The surface this binder covered was the edge of a beta sheet at the C-terminal end of an S24 family peptidase from Brachyspira aalborgi, together with nearby helices rich in hydrophobic side chains. The starting design was a minibinder of 73 residues. Every structure and effect described here came from computation, with nothing measured in an experiment.

Target sequence: MSFYFFPIHRIIFTNLLLFIYLLHDCGHVAEDSTDENSPKEVDLIKIENIAAREKETAILIPEVFNIYREKLTAIAITSDDMEPTISKNAIILCNDFGFVGSGIYAVKINGVYSVKRISLKNTESYIMACDNKLYETFEVAINDERLEIVGLVRVAINIL

Starting binder: MDILELLAALGLKSPSSQLSPDTYEFPSTLRTDDGRDIPVTIIATRTVDGDDTTYTFRFYDADGKEILNIQLQ

Here is the predicted structure of the unmutated complex.
Amino acid sequence: MSFYFFPIHRIIFTNLLLFIYLLHDCGHVAEDSTDENSPKEVDLIKIENIAAREKETAILIPEVFNIYREKLTAIAITSDDMEPTISKNAIILCNDFGFVGSGIYAVKINGVYSVKRISLKNTESYIMACDNKLYETFEVAINDERLEIVGLVRVAINIL
Amino acid sequence: MDILELLAALGLKSPSSQLSPDTYEFPSTLRTDDGRDIPVTIIATRTVDGDDTTYTFRFYDADGKEILNIQLQ
Repeated sequence: MSFYFFPIHRIIFTNLLLFIYLLHDCGHVAEDSTDENSPKEVDLIKIENIAAREKETAILIPEVFNIYREKLTAIAITSDDMEPTISKNAIILCNDFGFVGSGIYAVKINGVYSVKRISLKNTESYIMACDNKLYETFEVAINDERLEIVGLVRVAINIL
Repeated sequence: MDILELLAALGLKSPSSQLSPDTYEFPSTLRTDDGRDIPVTIIATRTVDGDDTTYTFRFYDADGKEILNIQLQ
């Protein structure tokens, strides 16, 4: 049972929601608000159904953090293999792109979510690297049935 | 994107200081869902490595402890 993630995600949700209010409540837009049934209007992206198959956890981030205006999916990170770039217990937001060039990707390898820095070795294979030097780089054929590229990572939220 | 353009889009109007050409400091406040205000300092940094640009927002509490960061790429 992985109830430990739910308390952490609730803390993130609370802080991110508060962060959004304060950033947008710099006094200019709120002057037009006559609050009818909600205290403030914020441009938030609700990220639901975190891919770690946990109980529903919602994360609200300012829409401006989604600078590419893409639909983003949240994935809870439980490994340290991308540290220090992505902390253990981080939440990453990825789009739905397949490989579009070197970058950090959410992947599934044999159905297990992970995050890798991917580049092309040649026209037939990827280099899969971990930013944590304790983990070895490896190669995967582009058409390997065990590999699914979930998306390009656009946002990493590291709770410390 | 220029870091000042991104900061303006986030509603961060004027930094309290510029720590380097690509690093800015902003005082701010986080409000909890029970209505408390938590003072924070935000350090916004742009890092360019080749064709890769990363924007990092580090949030520090009143004791100077980093409690959260958000990275955009």

In the starting model, the binder's fifth strand and tail extended the target's sheet. Binder I67, N69, Q71 and Q73 made backbone hydrogen bonds with target L160, N158, A156 and R154, respectively. Between them, binder L68 rested on target I159, I70 on target F65 and I157, and L72 on target F65 and V155. The binder's first helix reached target V64 through L10. A script chose the mutations, applying each step to the running best.

Step 1 was I70R: predicted binding deteriorated sharply versus the starting design. The isoleucine had lain against target F65 and I157, and with arginine there the binder could not be placed with confidence. A charged group probably suited this greasy spot poorly, since burying a charge means stripping away its water. The mutation was dropped.

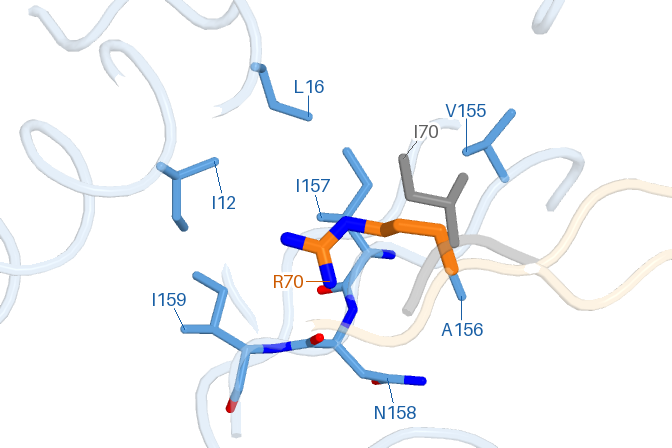
Binder I70R laid onto the earlier pose, with the old side chain gray, the new one orange and target residues, including V155, I157 and I159, blue. In every panel, a dashed line is a polar contact in that particular model; the discussion ignores those that don't recur across predictions.

In step 2, D33E/E66D/L68N rendered the binder far less potent in the prediction and was discarded. Binder loop residue D33 had only grazed target T14, while E66 had leaned on target L160 and L68 on target I159. No reliable pose emerged afterward. Putting a polar amide on the strand's hydrophobic face was the likeliest cause, though the two conservative acid swaps could have contributed.

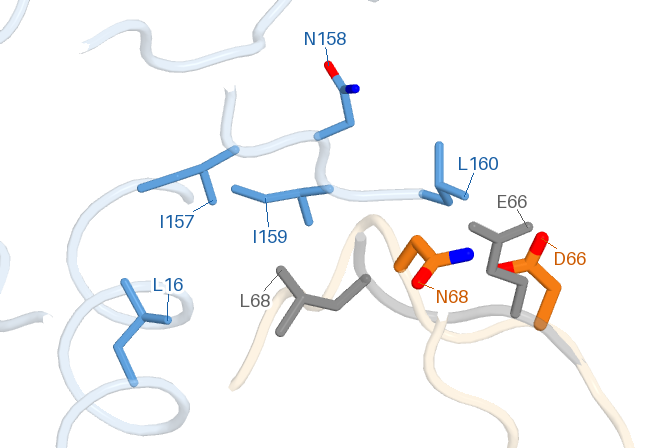
Binder L68N and E66D laid onto the earlier pose, near target I157, N158, I159 and L160.

For L68P/I70E in step 3, the computed verdict was strongly unfavorable. Both positions had supplied hydrophobic contacts along the target's edge, and again the model found no convincing placement. Proline lacks a backbone NH and tends to distort strands, while glutamate would bring charge toward target F65 and I157. Either might have been enough, and the starting design stayed.

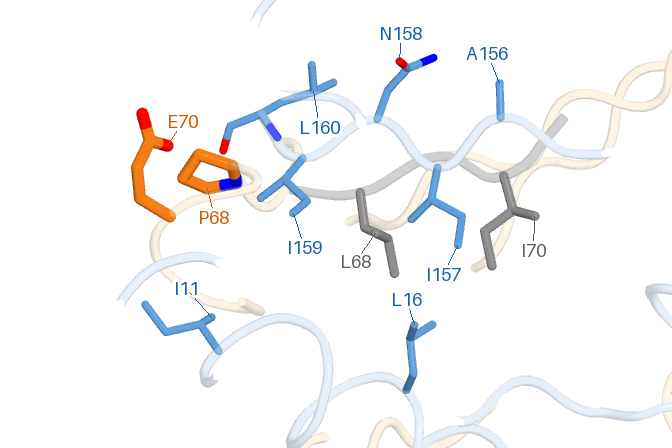
Binder L68P and I70E overlaid on the earlier pose, beside target L16, I157 and I159.

Step 4 was L72F: predicted binding improved over the running best. Near the end of the fifth strand, phenylalanine touched target F65 and V155, just as leucine had. The binder also shifted, bringing its M1, L6 and A9 against target V64. The larger ring may have filled the space better or helped seat the helix. L72F was carried forward.

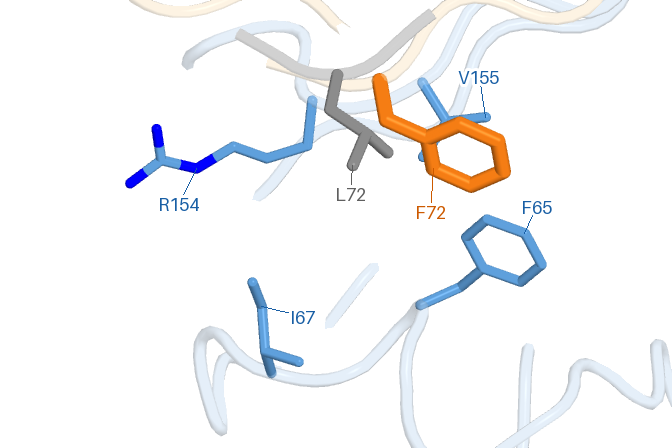
Binder L72F among target F65, I67, R154 and V155.

In step 5, F57L/I67V/Q73F made the binder more potent in the model. The terminal glutamine had offered a backbone pairing with target R154. Phenylalanine kept that, added a backbone hydrogen bond to target Y68, and nestled among target T85, I104, V153, R154, V155 and A156. Binder V67 preserved the pairing with target L160, while position 57 in the fourth strand lost target F65.

As the pose moved, binder M1, L6 and A9 left target V64, and binder L6, L10 and F72 met target I67. The ring's fit in a largely nonpolar pocket was an attractive explanation, although it was not tested alone. All three mutations were kept.

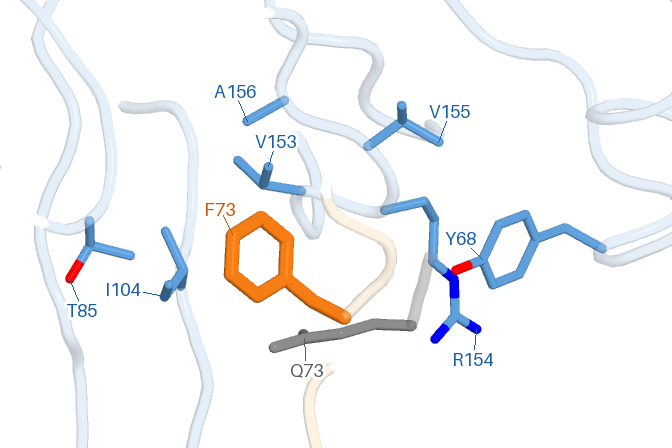
Binder Q73F with target Y68, T85, I104 and V153 through A156.

Looking at A9N/T29Q in step 6, the predicted verdict was neutral. In the binder's helix, asparagine settled against target I67, which alanine had only brushed. Position 29 in the second strand stayed at the fringe of target I12, F13 and T14. The added contact brought no evident benefit, and neither mutation was retained.

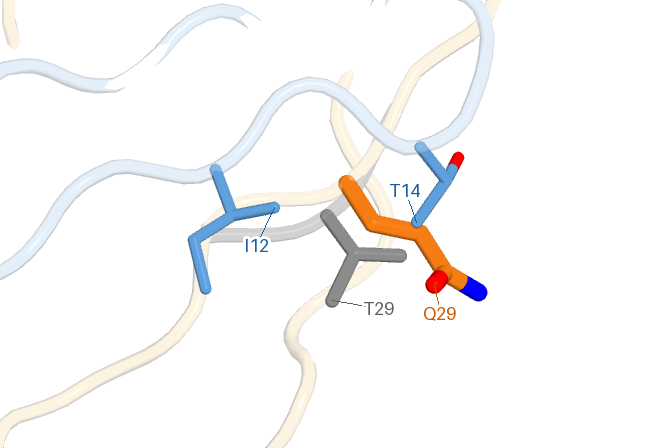
Binder T29Q near target I12 and T14.

Step 7 was L12M/K13R/F59Y/F72L: predicted binding held steady, leaving the running best in place. In a shifted pose, binder loop position 12 lost target L16, strand position 59 lost target F13, and position 13 still had no lasting partner. Leucine at 72 kept target Y68 but gave up I67 and V155. The contacts did not explain why these losses cost so little, but the ring at 72 was evidently dispensable in this combination.

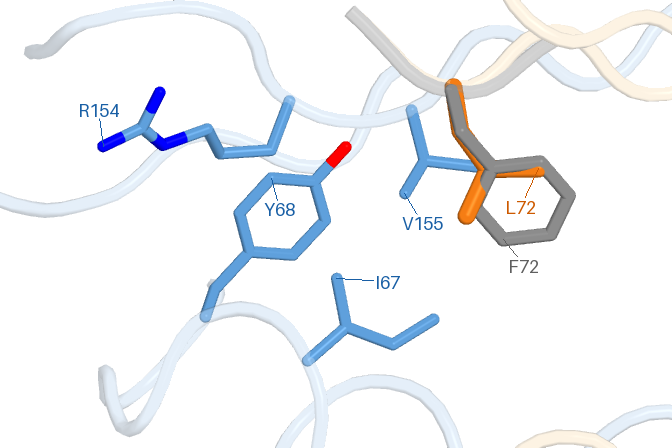
Binder F72L near target I67, Y68 and V155, with the old binder laid onto the new pose.

In step 8, A9K/L12M/D33A/Q71L rendered the binder more potent by prediction. Lysine in the helix lay against target N66 and I67, with a backbone hydrogen bond to N66. The loop mutations at 12 and 33 removed contacts with target L16 and H9. Leucine at 71 kept the strand pairing with target A156 but lost glutamine's hydrogen bond to the backbone of target T85. Better anchoring of the helix may have outweighed the losses, though no single mutation could be credited. All four were carried forward.

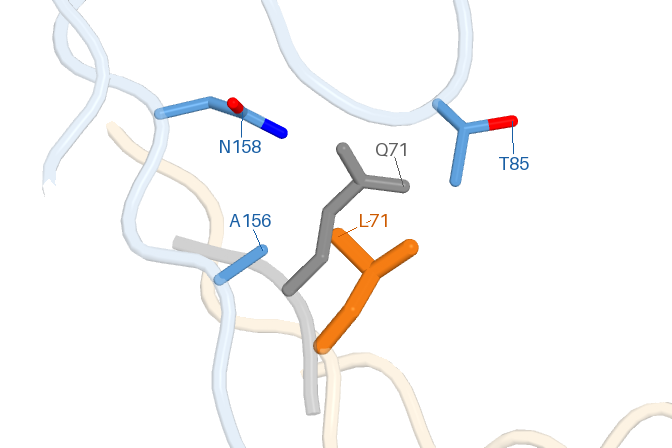
Binder Q71L beside target T85, A156 and N158.

For L30K/F72V/F73L in step 9, the computed verdict was neutral. Binder position 30 had no stable contact before or after. Valine at 72 kept target I67 and traded V155 for F65, while leucine at 73 held target V153 and R154 but lost the rest of the pocket. The helix moved too: its L6 left target I67 and its K9 left target N66, while new contacts formed with target P62 and V64. This repositioning perhaps compensated for the smaller side chains. The set was not adopted.

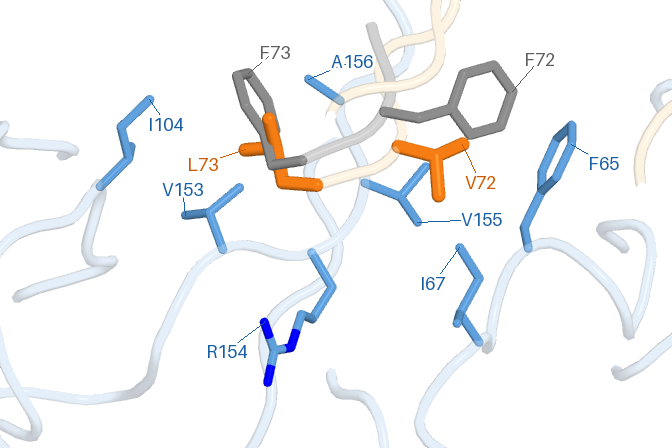
Binder F73L and F72V with target F65, I67, I104, V153 and R154.

Step 10 was L10K/G11S/I42R/L71N: predicted binding deteriorated, and the set was dropped. Binder L10 had rested on target E63 and I67, whereas lysine formed a salt bridge with E63. Arginine at 42, in the third strand, gained one with target D25. Asparagine at 71 restored the hydrogen bond to target T85, and loop position 11 lost a faint touch on target H24.

Meanwhile, binder I3 moved onto the target, but L6 lost target I67 and K9 lost target N66. The new polar links, which must compete with water, may not have repaid the disturbed packing.

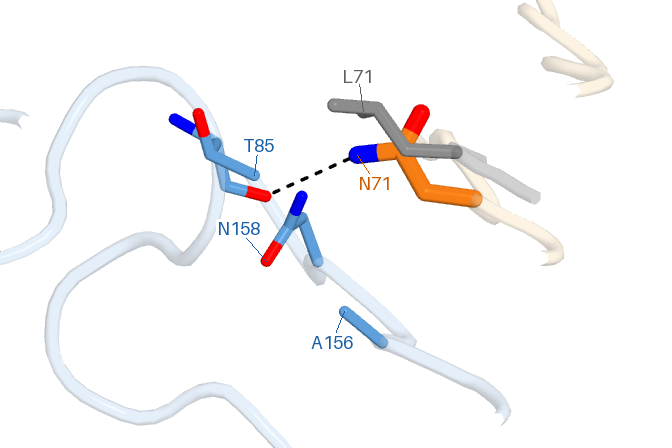
Binder L71N beside target T85, A156 and N158.

In step 11, L68V left the binder neither more nor less potent in the model. The shorter strand residue lost target I159 and only skimmed its neighbors, while a shift brought binder L10, M12 and T29 to target L23, C26 and D25, respectively. Valine's nonpolar character and liking for strands may explain why it was tolerated. Leucine stayed.

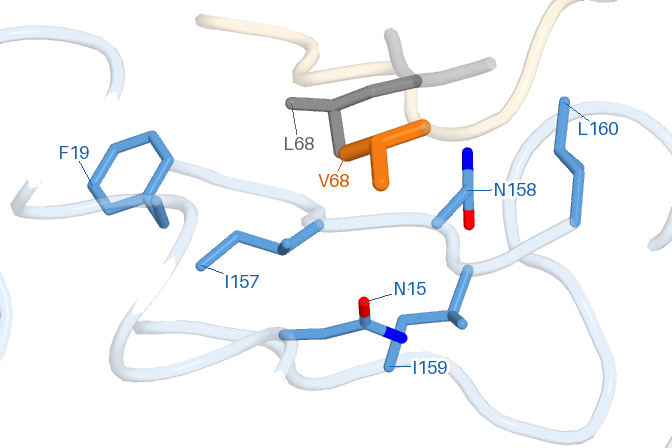
Binder L68V with target N15, F19 and I157 through L160.

Looking at D52N in step 12, the predicted verdict was neutral. This fourth-strand position went from having no persistent contact to grazing target S102, and binder F73 slipped off target A156. The charge at such a peripheral site apparently mattered little, and the running best was unchanged.

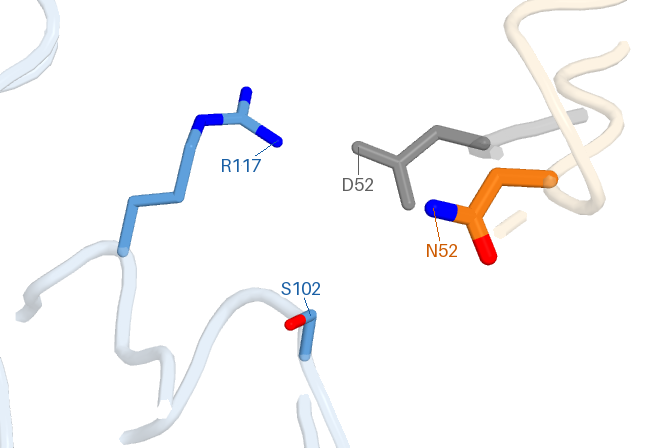
Binder D52N near target S102 and R117.

Step 13 was K9R: computed binding held steady versus the running best. Arginine reproduced lysine's packing against target N66 and I67 and its backbone hydrogen bond to N66. The two long, positive side chains seemed interchangeable on this part of the helix, and lysine remained.

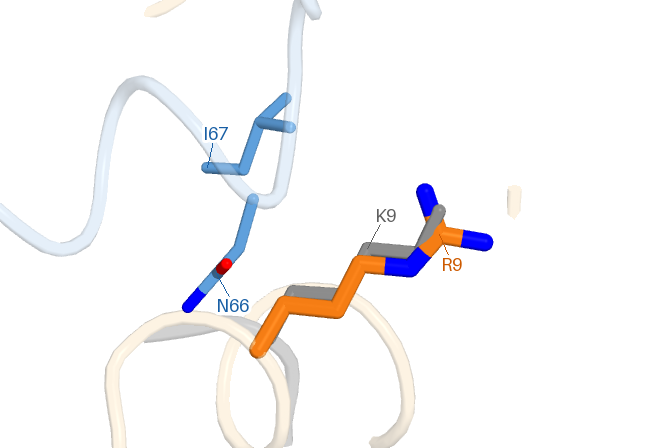
Binder K9R beside target N66 and I67.

In step 14, L6F/P27Y made the binder more potent by prediction. Helix position 6 still lay against target I67, now with a broader aromatic surface. Position 27 had no lasting target contact in either form, and a shift in pose took binder F73 off target A156. The contacts did not settle the cause: the ring might have fitted better, or removing proline might have steadied the binder's second strand. Both mutations were kept.

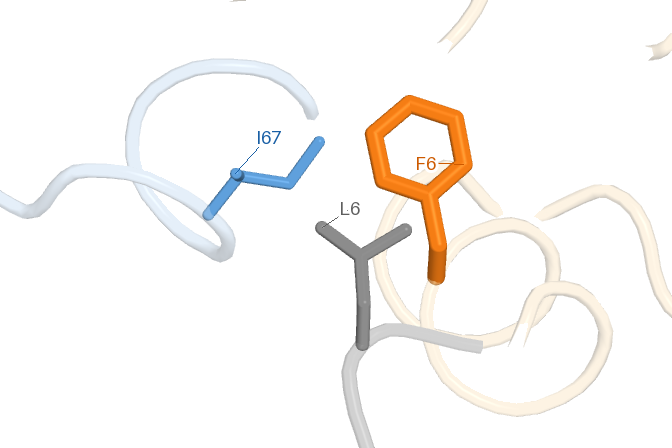
Binder L6F next to target I67.

For F59Y in step 15, the modelled verdict was neutral. The pose moved, but neither ring at this fourth-strand position engaged the target consistently, so the added hydroxyl presumably had little to offer. Phenylalanine stayed.

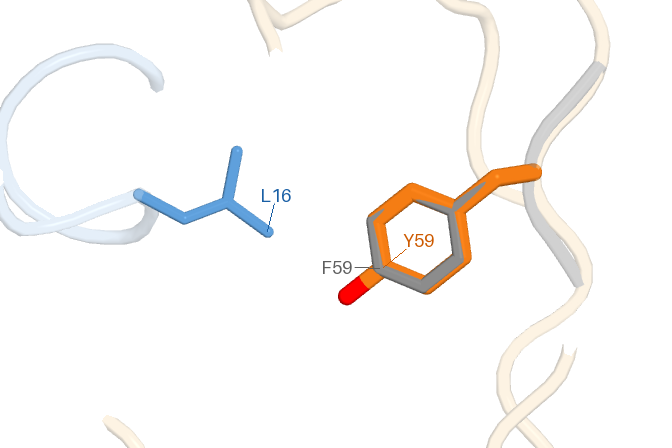
Binder F59Y near target L16, with the old binder overlaid on the new pose.

Step 16 was F72I/F73I: predicted binding deteriorated versus the running best. Isoleucine at 72 kept target Y68 but lost V155. At 73, the backbone hydrogen bonds survived, yet the packing against target T85, I104, V153 and R154 disappeared. Since valine and leucine had been tolerated here in step 9, shape may have mattered as well as size, with isoleucine's early branch reaching poorly into the pocket. Both rings were retained.

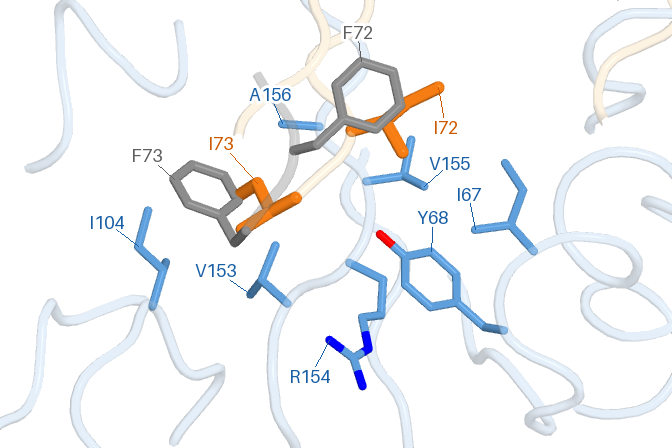
Binder F73I and F72I among target Y68, I104, V153, R154 and V155.

In step 17, S28L/R31V/F72V rendered the binder less potent in the model and was set aside. On the second strand, leucine at 28 came just within reach of target C26, and position 31 exchanged a glancing contact with target F13 for packing on Y21. Valine at 72 left target Y68 and V155 for I67.

Binder L10, L57 and I70 moved onto target F65, while the helix lost its hydrogen bond to target N66 and its L10 contacts with target E63 and I67. That rearrangement may have been costly, but F72V had also appeared in a neutral step and could not be blamed alone.

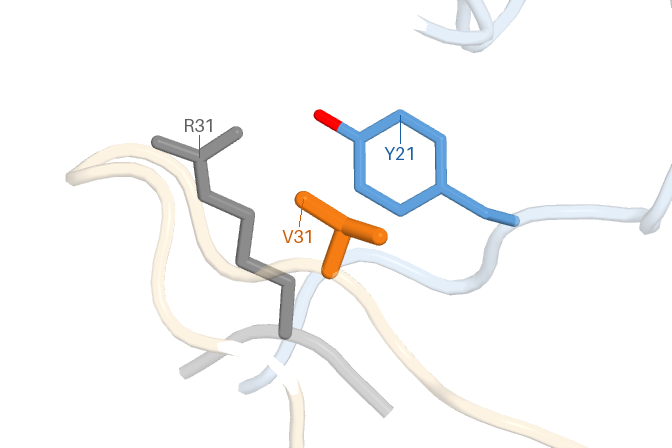
Binder R31V near target Y21, with the old binder laid onto the new pose.

Looking at Y27P/F72L/F73Q in step 18, the predicted verdict was strongly unfavorable. All three mutations restored starting residues. Position 27 remained off the interface, and leucine at 72 only brushed the target. Glutamine at 73 still touched target I104 and V153 and hydrogen-bonded to their backbones. In the shifted pose, binder D52 gained a salt bridge with target R117, but binder I70 lost target I157. Extra polar bonds again seemed a poor substitute for hydrophobic packing, though the returning proline may also have hurt. The set was rejected.

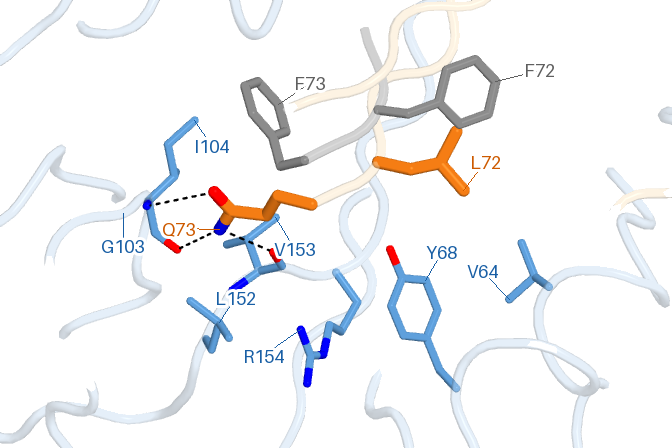
Binder F73Q and F72L with target V64, Y68, I104, V153 and R154.

The best design overall was the one from step 14, carrying L6F/A9K/L12M/P27Y/D33A/F57L/I67V/Q71L/L72F/Q73F. Its interface was modelled with confidence, and its predicted binding was far better than that of the start.

Final binder: MDILEFLAKLGMKSPSSQLSPDTYEFYSTLRTADGRDIPVTIIATRTVDGDDTTYTLRFYDADGKEVLNILFF

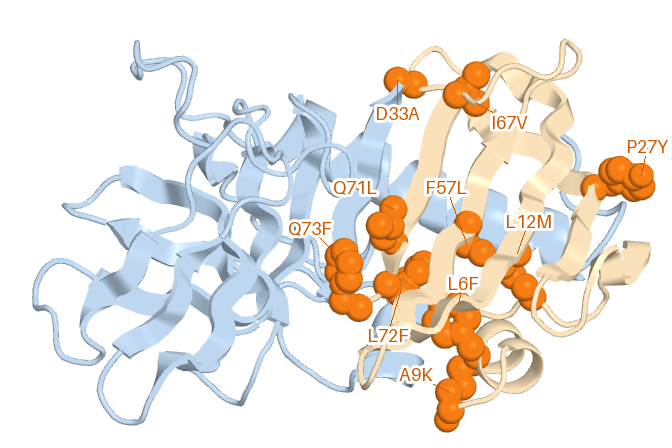
The final complex, with the target pale blue, the binder pale orange and side chains that differ from the start shown as orange spheres.

Against this target, the predictions favored a strand that paired with the edge from target R154 to L160 through the backbones of binder positions 67, 69, 71 and 73. Between those, they favored nonpolar side chains: leucine or valine at 68, and isoleucine at 70 against target I157. Phenylalanine served well at 72, beside target Y68 and V155, and at 73, in the pocket around target T85, I104 and V153, although smaller hydrophobic residues were tolerated in some combinations. On the binder's helix, the preferred arrangement put hydrophobic residues at 6 and 10 against target I67, with lysine or arginine at 9 beside target N66.

The predictions disfavored charge at 70, and combinations that put asparagine or proline at 68, or isoleucine or glutamine at 73. They also went against designs that gained salt bridges or hydrogen bonds while giving up established hydrophobic contacts.